# Replacements in a nanobody directed at acyl carrier protein

The target was a bacterial acyl carrier protein, a small protein that carries growing acyl chains between enzymes. The binder was a nanobody of 118 residues. Binding was never measured, and all structures and effects described here were computed predictions.

Target sequence: MTKKEFLEELSNAIQLDYTLREDQDLNEIEEYDSLALLSVSALFSEHFNLEIEGHVLRNCQNVSDLIALAKDHIKD

Starting nanobody: EVQLVESGGGLVQPGGSLTLSCAASGFTISDFILAWYRQAPGKKRELVAGIDRTGSTRYMDSVKGRFTISRDNAKNSVYLQMNSLRAEDTAVYYCAAILFEPPYAEYWGQGTLVTVSS

Here is the predicted structure of the unmutated complex.
């Protein structure tokens, strides 16, 4: 999966009407709430077979932190 | 002892309905995010529905309009009303309770089987 594809999937999982940028601060995104964390966790499990605990996802500060969790599965 | 116990699974015909229940013990669900997941044979576990502390909900696209998640904090329980069931809804359904604030917690039930078959 490319980085662009991951950002699109992540944006869809959070139910945004735009595509997230890599350098975006997660704390400034209202849609990145507890329910979004469930959808993001499901995204990691479904696409990468990675079981990421919810508190790890909640402690991410930037979209790049989410990319780093999936680094072995993301091209470019 | 912390437990989540699912019930209400069974065999149902396509187009039918089931209500799943999940009773929590050893903790109170009030501060937890509650969710139902499912896992069909040979497939990965997938999120079906979630409900937060305020009652806000999210659903996977394939179940929107057919399934309803609800919580009853007084009964320490979470429910999944499943309507218009299809063969592809056949799976083991799991209840989960997640606390995203310290001291952090994630609890899972043992699952209840739902089979949709004629």

Residues are numbered sequentially along each chain, without an antibody numbering scheme. The site on the target was largely helical. It combined a hydrophobic patch (Leu35, Leu37 and Leu38) with polar neighbours (Gln15, Asp33, Ser34 and Ser39) and a further helical stretch bearing Gly54, His55 and Arg58.

In the starting nanobody, Ile33 of CDR1 and framework Leu47 rested on target Leu38, while Asp52 and Arg58 of CDR2 met target Leu35. In CDR3, Phe100 covered target Leu37 and Leu38, and Tyr104 lay against target His55. Each design was made from, and compared with, the best one so far, called the reference.

1. The replacements G50L and D52P, both in CDR2, were together predicted to be strongly deleterious. Binder Gly50 had only grazed target Leu35 and Leu38, while Asp52 had rested against that same Leu35. The variant could not be placed reliably, so its contacts were unknown. Leucine adds bulk and proline restricts the backbone, and either may have disturbed the fit.

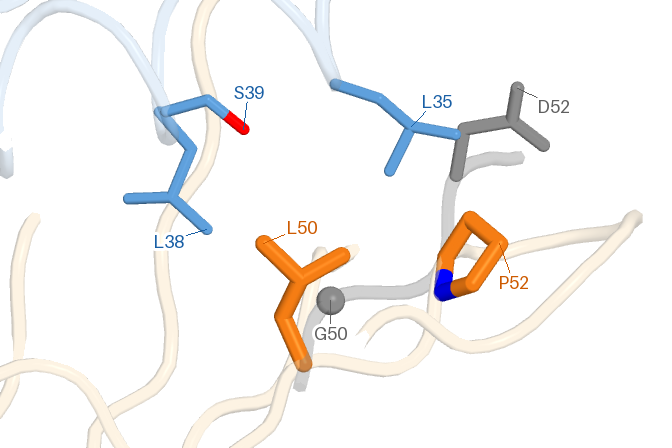
G50L and D52P near target Leu35, Leu38 and Ser39, with old side chains in gray, new ones in orange and target residues in blue. In every panel, a dashed line is a polar contact in that particular model; the text goes by what most predictions agree on, which may be fewer bonds.

2. With G50M and D52F, predicted binding was greatly reduced. No dependable arrangement of the complex emerged. Two large side chains had replaced smaller ones beside target Leu35, and crowding may have outweighed any benefit of offering hydrophobic groups to a hydrophobic patch.

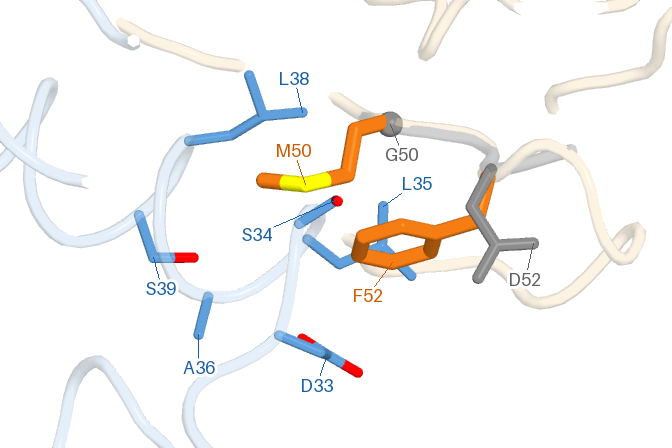
G50M and D52F laid onto the earlier design's pose, near target Asp33, Leu35 and Leu38.

3. F100L, in CDR3, was predicted to be neutral. The phenylalanine had contacted target Ser34, Leu37, Leu38 and Gly54. Leucine gave up the two target leucines but reached target Arg58, to which its backbone also formed a hydrogen bond. Binder Ile98 now met target Leu38, and binder Glu101 formed a salt bridge with target Arg58, perhaps compensating for the missing ring.

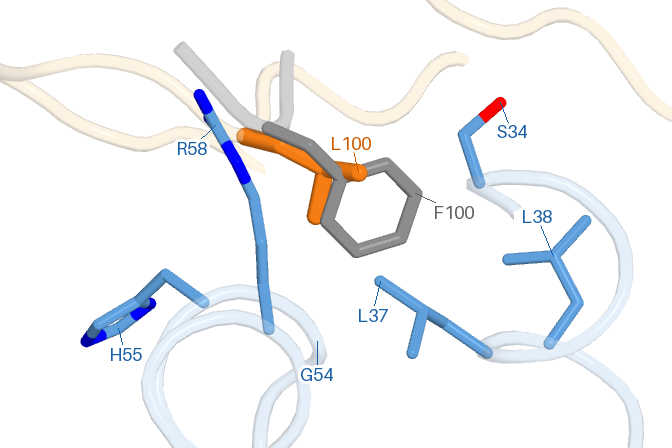
F100L among target Ser34, Leu37, Leu38, Gly54 and Arg58.

4. Combining D31G in CDR1 with D52S and R53E in CDR2 left predicted binding essentially unchanged. Binder position 31 made no lasting contact in either form. Ser52 lay against target Leu35 as the aspartate had, and Glu53 only brushed target Ser34, where the arginine had made no steady contact. A few contacts gained elsewhere brought no evident advantage.

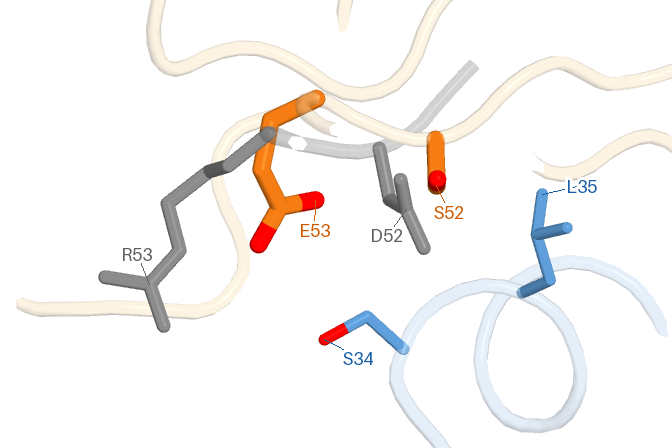
D52S and R53E beside target Ser34 and Leu35.

5. The pair S56G and F100Y was expected neither to help nor to hurt. Binder position 56, in CDR2, remained at the margin of target Leu35. Tyr100 preserved the aromatic ring and most of its contacts, exchanging target Leu38 for target Arg58. The starting nanobody was still the reference.

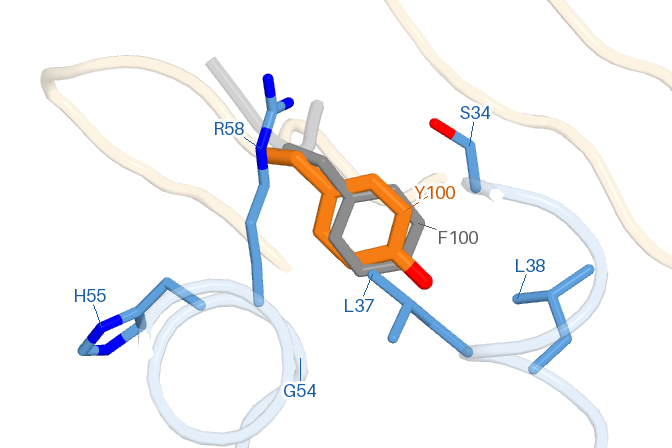
F100Y with target Ser34, Leu37, Leu38, Gly54 and Arg58.

6. Y104F, in CDR3, was predicted to be beneficial. Tyrosine had packed against target His55, whereas phenylalanine engaged both His55 and target Arg58. Binder Ala35 also gained contact with target Leu38, and binder Leu47 with target Ala42. The replacement removed only a hydroxyl group, which may have let the ring settle more closely against the helix. This design became the reference.

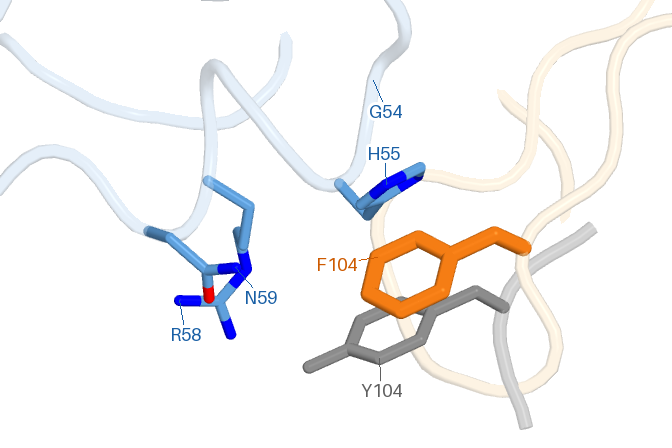
Y104F next to target Gly54, His55, Arg58 and Asn59.

7. The design carrying D52E was predicted to bind worse. Aspartate had rested on target Leu35, but glutamate only skimmed it and target Ser34. Other contacts shifted: binder Ala35 lost target Leu38, and the salt bridge from binder Arg45 to target Glu51 gave way to one from binder Lys44 to target Glu9. Since the charge was conserved, the extra length was the likely difficulty.

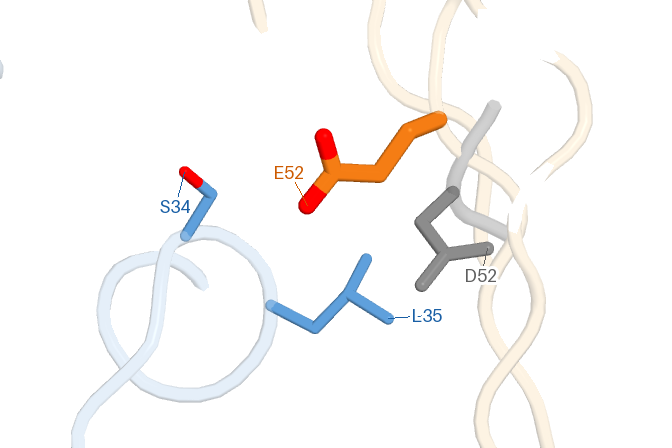
D52E beside target Ser34 and Leu35.

8. Together, I33D and G50F were expected to hurt severely. Binder Ile33 had lain against target Ser34, with Gly50 close to target Leu35 and Leu38. The variant had no reliable placement. Burying a carboxylate near the leucine patch could be costly, as could fitting a ring where glycine had been, but these effects could not be separated.

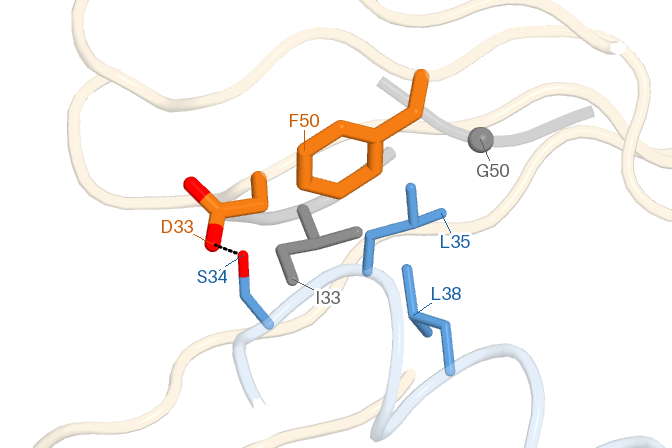
I33D and G50F near target Ser34, Leu35 and Leu38.

9. A design with A35V, F100Y and F104L was predicted to bind worse than the reference. Binder Ala35 and Phe100 had both contacted target Leu38, and Phe104 had covered target His55 and Arg58. The new arrangement was too uncertain to interpret. F100Y had been tolerated in design 5, so the larger valine or the loss of the ring at 104 seemed more suspect, although neither was tested alone.

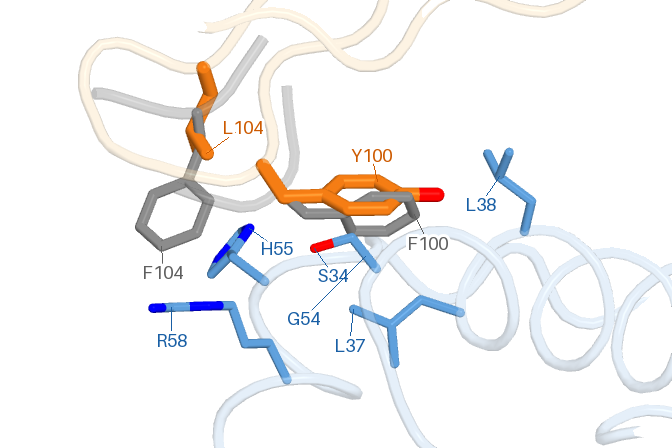
F100Y and F104L with target Leu37, Leu38, His55 and Arg58.

10. When G50L was paired with F100L, predicted binding was reduced. Binder Leu50 made full contact with target Leu35 and Leu38, which glycine had scarcely reached, and Leu100 kept the phenylalanine's contacts while adding target Ser34. However, binder Ala35 and Leu47 both lost target Leu38, although Ile98 gained it, and Phe104 lost target Arg58. The new packing may therefore have displaced more useful packing nearby.

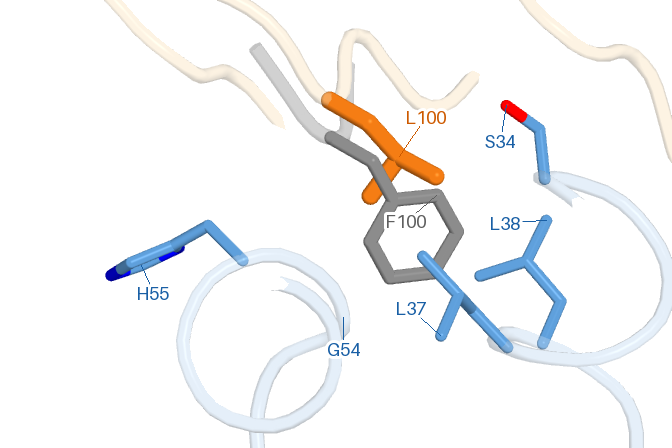
F100L against target Ser34, Leu37, Leu38, Gly54 and His55.

11. I33V in CDR1 and R58N in CDR2 together improved predicted binding. Val33 kept the contact with target Ser34 and added target Leu38. Binder Arg58 had formed a salt bridge with target Asp33, a hydrogen bond to the backbone of target Ala13, and contacts with target Gln15, Leu35 and Ala36. Asparagine retained only Leu35 and added a hydrogen bond to target Ser39, while binder Asp52 lost its packing on Leu35. The smaller residues may have fitted more comfortably, but the contacts did not fully explain the gain, and neither replacement could be credited alone. Both joined Y104F in the reference.

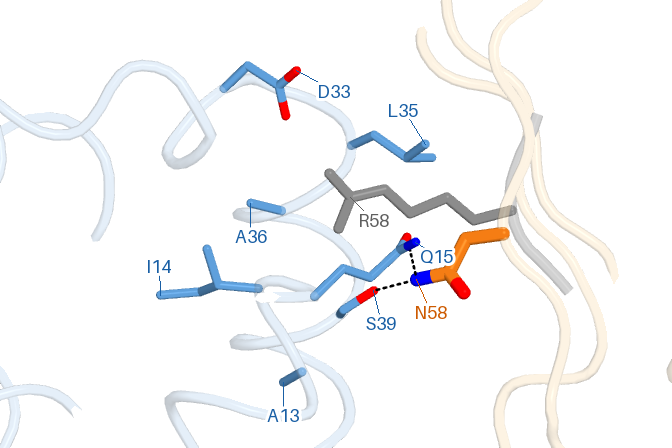
The binder's R58N among target Ala13, Gln15, Asp33, Leu35 and Ser39.

12. The CDR2 replacements R53E and S56R were jointly predicted to be neutral. Glu53 came just within reach of target Ser34. Whereas Ser56 had merely grazed target Leu35, Arg56 lay against it and formed a salt bridge with target Asp33. An exposed ion pair often does little more than repay the cost of displacing water, which may have applied here.

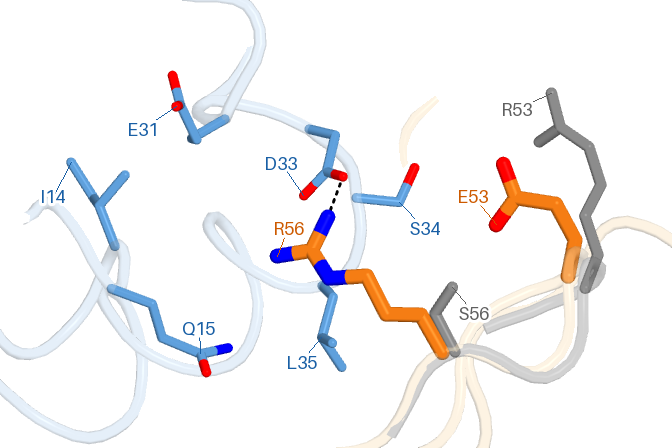
R53E and S56R near target Asp33, Ser34 and Leu35.

13. Made alone, S56R left predicted binding about the same. The arginine again paired with target Asp33 and lay along target Leu35. It was therefore unlikely that R53E had concealed a benefit in the preceding design. Design 11 remained the reference.

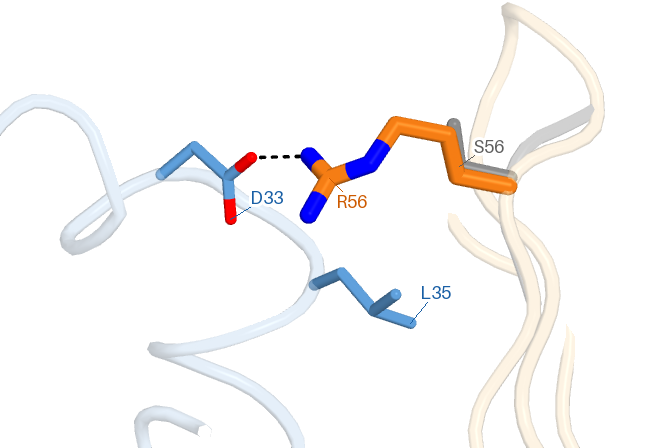
S56R beside target Asp33 and Leu35.

14. The combination of D52N, R53E and S56R was predicted to bind better. In the reference, binder Asp52 had sat close to target Asp33, a like charge. The uncharged Asn52 instead formed hydrogen bonds to target Asp33 and Ser34 and rested on target Leu35. Glu53 now formed a hydrogen bond to target Ser34, Arg56 made its salt bridge, and binder Asn58 gained target Gln15. Only D52N distinguished this design from design 12, so it accounted for the gain in this setting, probably by exchanging repulsion for hydrogen bonding without changing size. All three replacements were carried into the reference.

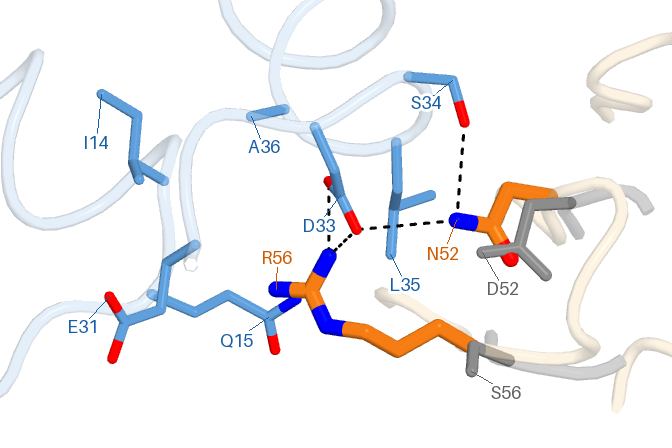
D52N and S56R with target Gln15, Asp33, Ser34 and Leu35.

15. I51W, in CDR2, was predicted to be deleterious. Both isoleucine and tryptophan made only glancing contact with target Leu35, so the interface offered no explanation. This position commonly faces into the nanobody fold, where a large ring might have distorted the loop.

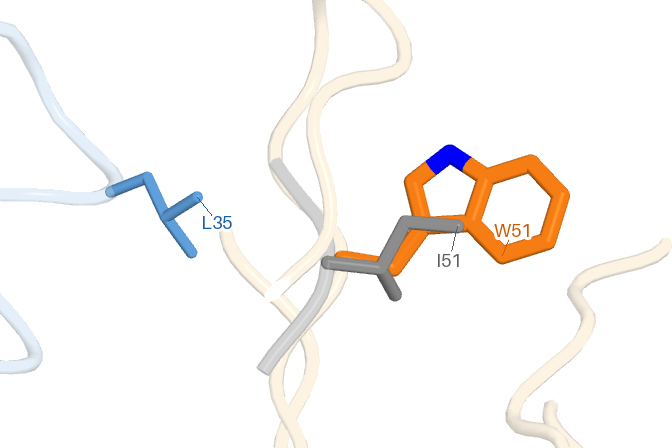
I51W near target Leu35.

16. The single replacement N52F sharply reduced predicted binding. Phenylalanine lay against target Asp33 and Ser34 but could not reproduce the amide's hydrogen bonds, and it lost target Leu35. Binder Val33 and Glu53 also lost target Ser34, and binder Ala35 lost target Leu38. A large nonpolar ring appeared ill suited to this polar edge of the site, consistent with design 2.

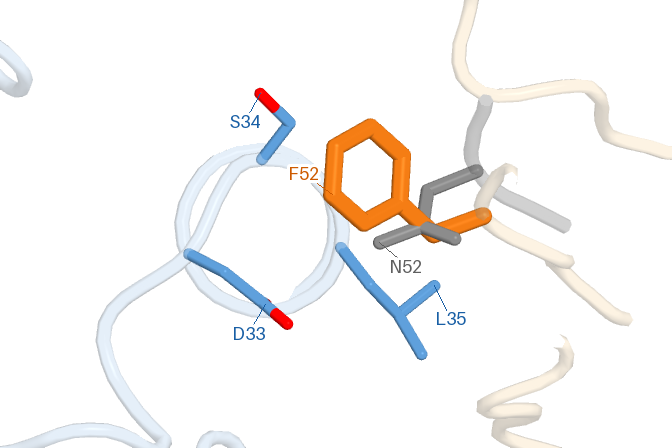
N52F beside target Asp33, Ser34 and Leu35.

17. For T54G, in CDR2, the predicted effect was neutral. Neither threonine nor glycine made steady contact with the target. Binder Arg56 gained a hydrogen bond to the backbone of target Glu31, and binder Glu101 met target Arg58, without apparent benefit. The replacement was not retained.

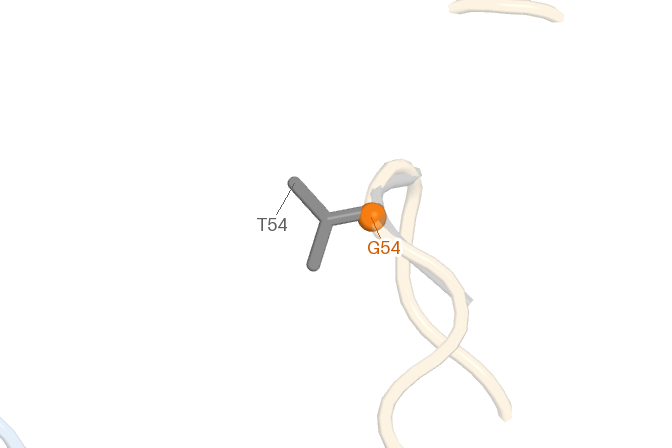
T54G, with no target residue close enough to be drawn.

18. The design combining V33D, G50F and I51W was predicted to bind far worse. Val33 had contacted target Ser34 and Leu38, while Gly50 and Ile51 had lain at the fringe of the leucine patch. The variant could not be positioned with confidence. As in design 8, a charge had replaced a hydrophobic contact and a ring had replaced glycine, here alongside a tryptophan already disfavoured alone. Any of the three may have contributed.

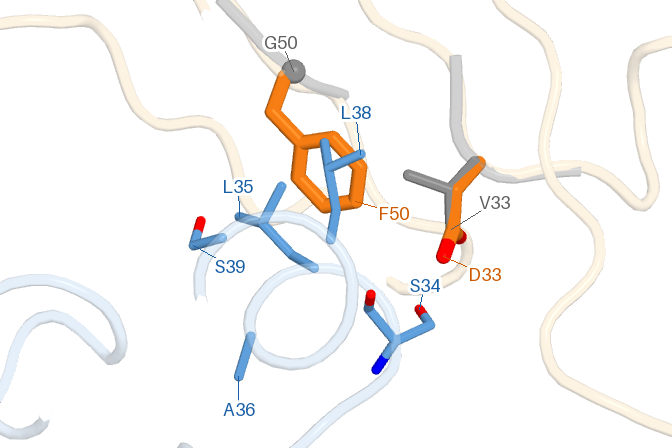
V33D and G50F laid onto the earlier design's pose, near target Ser34, Leu35 and Leu38.

Design 14 was the best overall. It carried I33V, D52N, R53E, S56R, R58N and Y104F, had a confidently modelled interface, and was predicted to bind far better than the starting nanobody.

Final nanobody: EVQLVESGGGLVQPGGSLTLSCAASGFTISDFVLAWYRQAPGKKRELVAGINETGRTNYMDSVKGRFTISRDNAKNSVYLQMNSLRAEDTAVYYCAAILFEPPFAEYWGQGTLVTVSS

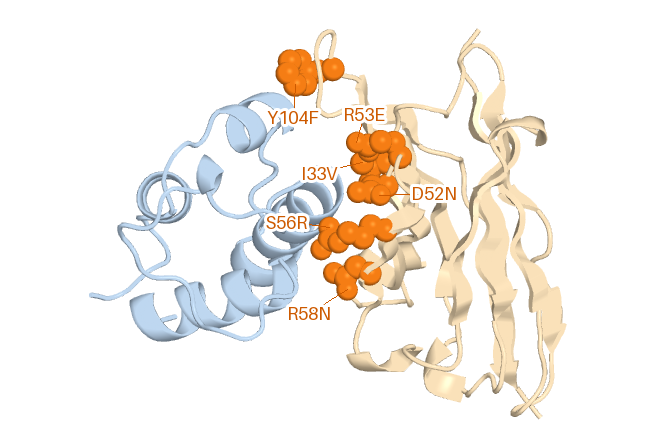
The whole final complex, with the target in pale blue, the binder in pale orange and the side chains that differ from the start as orange spheres.

For this target, the predictions favoured a closely fitted hydrophobic centre. Binder Val33, Ala35, Leu47 and Phe100 gathered around target Leu38, although position 100 also tolerated leucine or tyrosine in the starting background. At binder position 104, phenylalanine was preferred to tyrosine against target His55 and Arg58.

Around target Leu35, the predictions favoured compact, uncharged hydrogen bonding groups: binder Asn52 facing target Asp33 and Ser34, and binder Asn58, introduced with Val33, facing target Ser39. Binder Glu53 and Arg56 joined this network but gave no predicted gain without Asn52.

The predictions argued against glutamate or phenylalanine at binder position 52 and tryptophan at 51. Every design that enlarged binder Gly50 or placed aspartate at binder position 33 was also predicted to bind worse, although those replacements were never made alone. Overall, the predictions favoured small adjustments of shape and polarity over added hydrophobic bulk.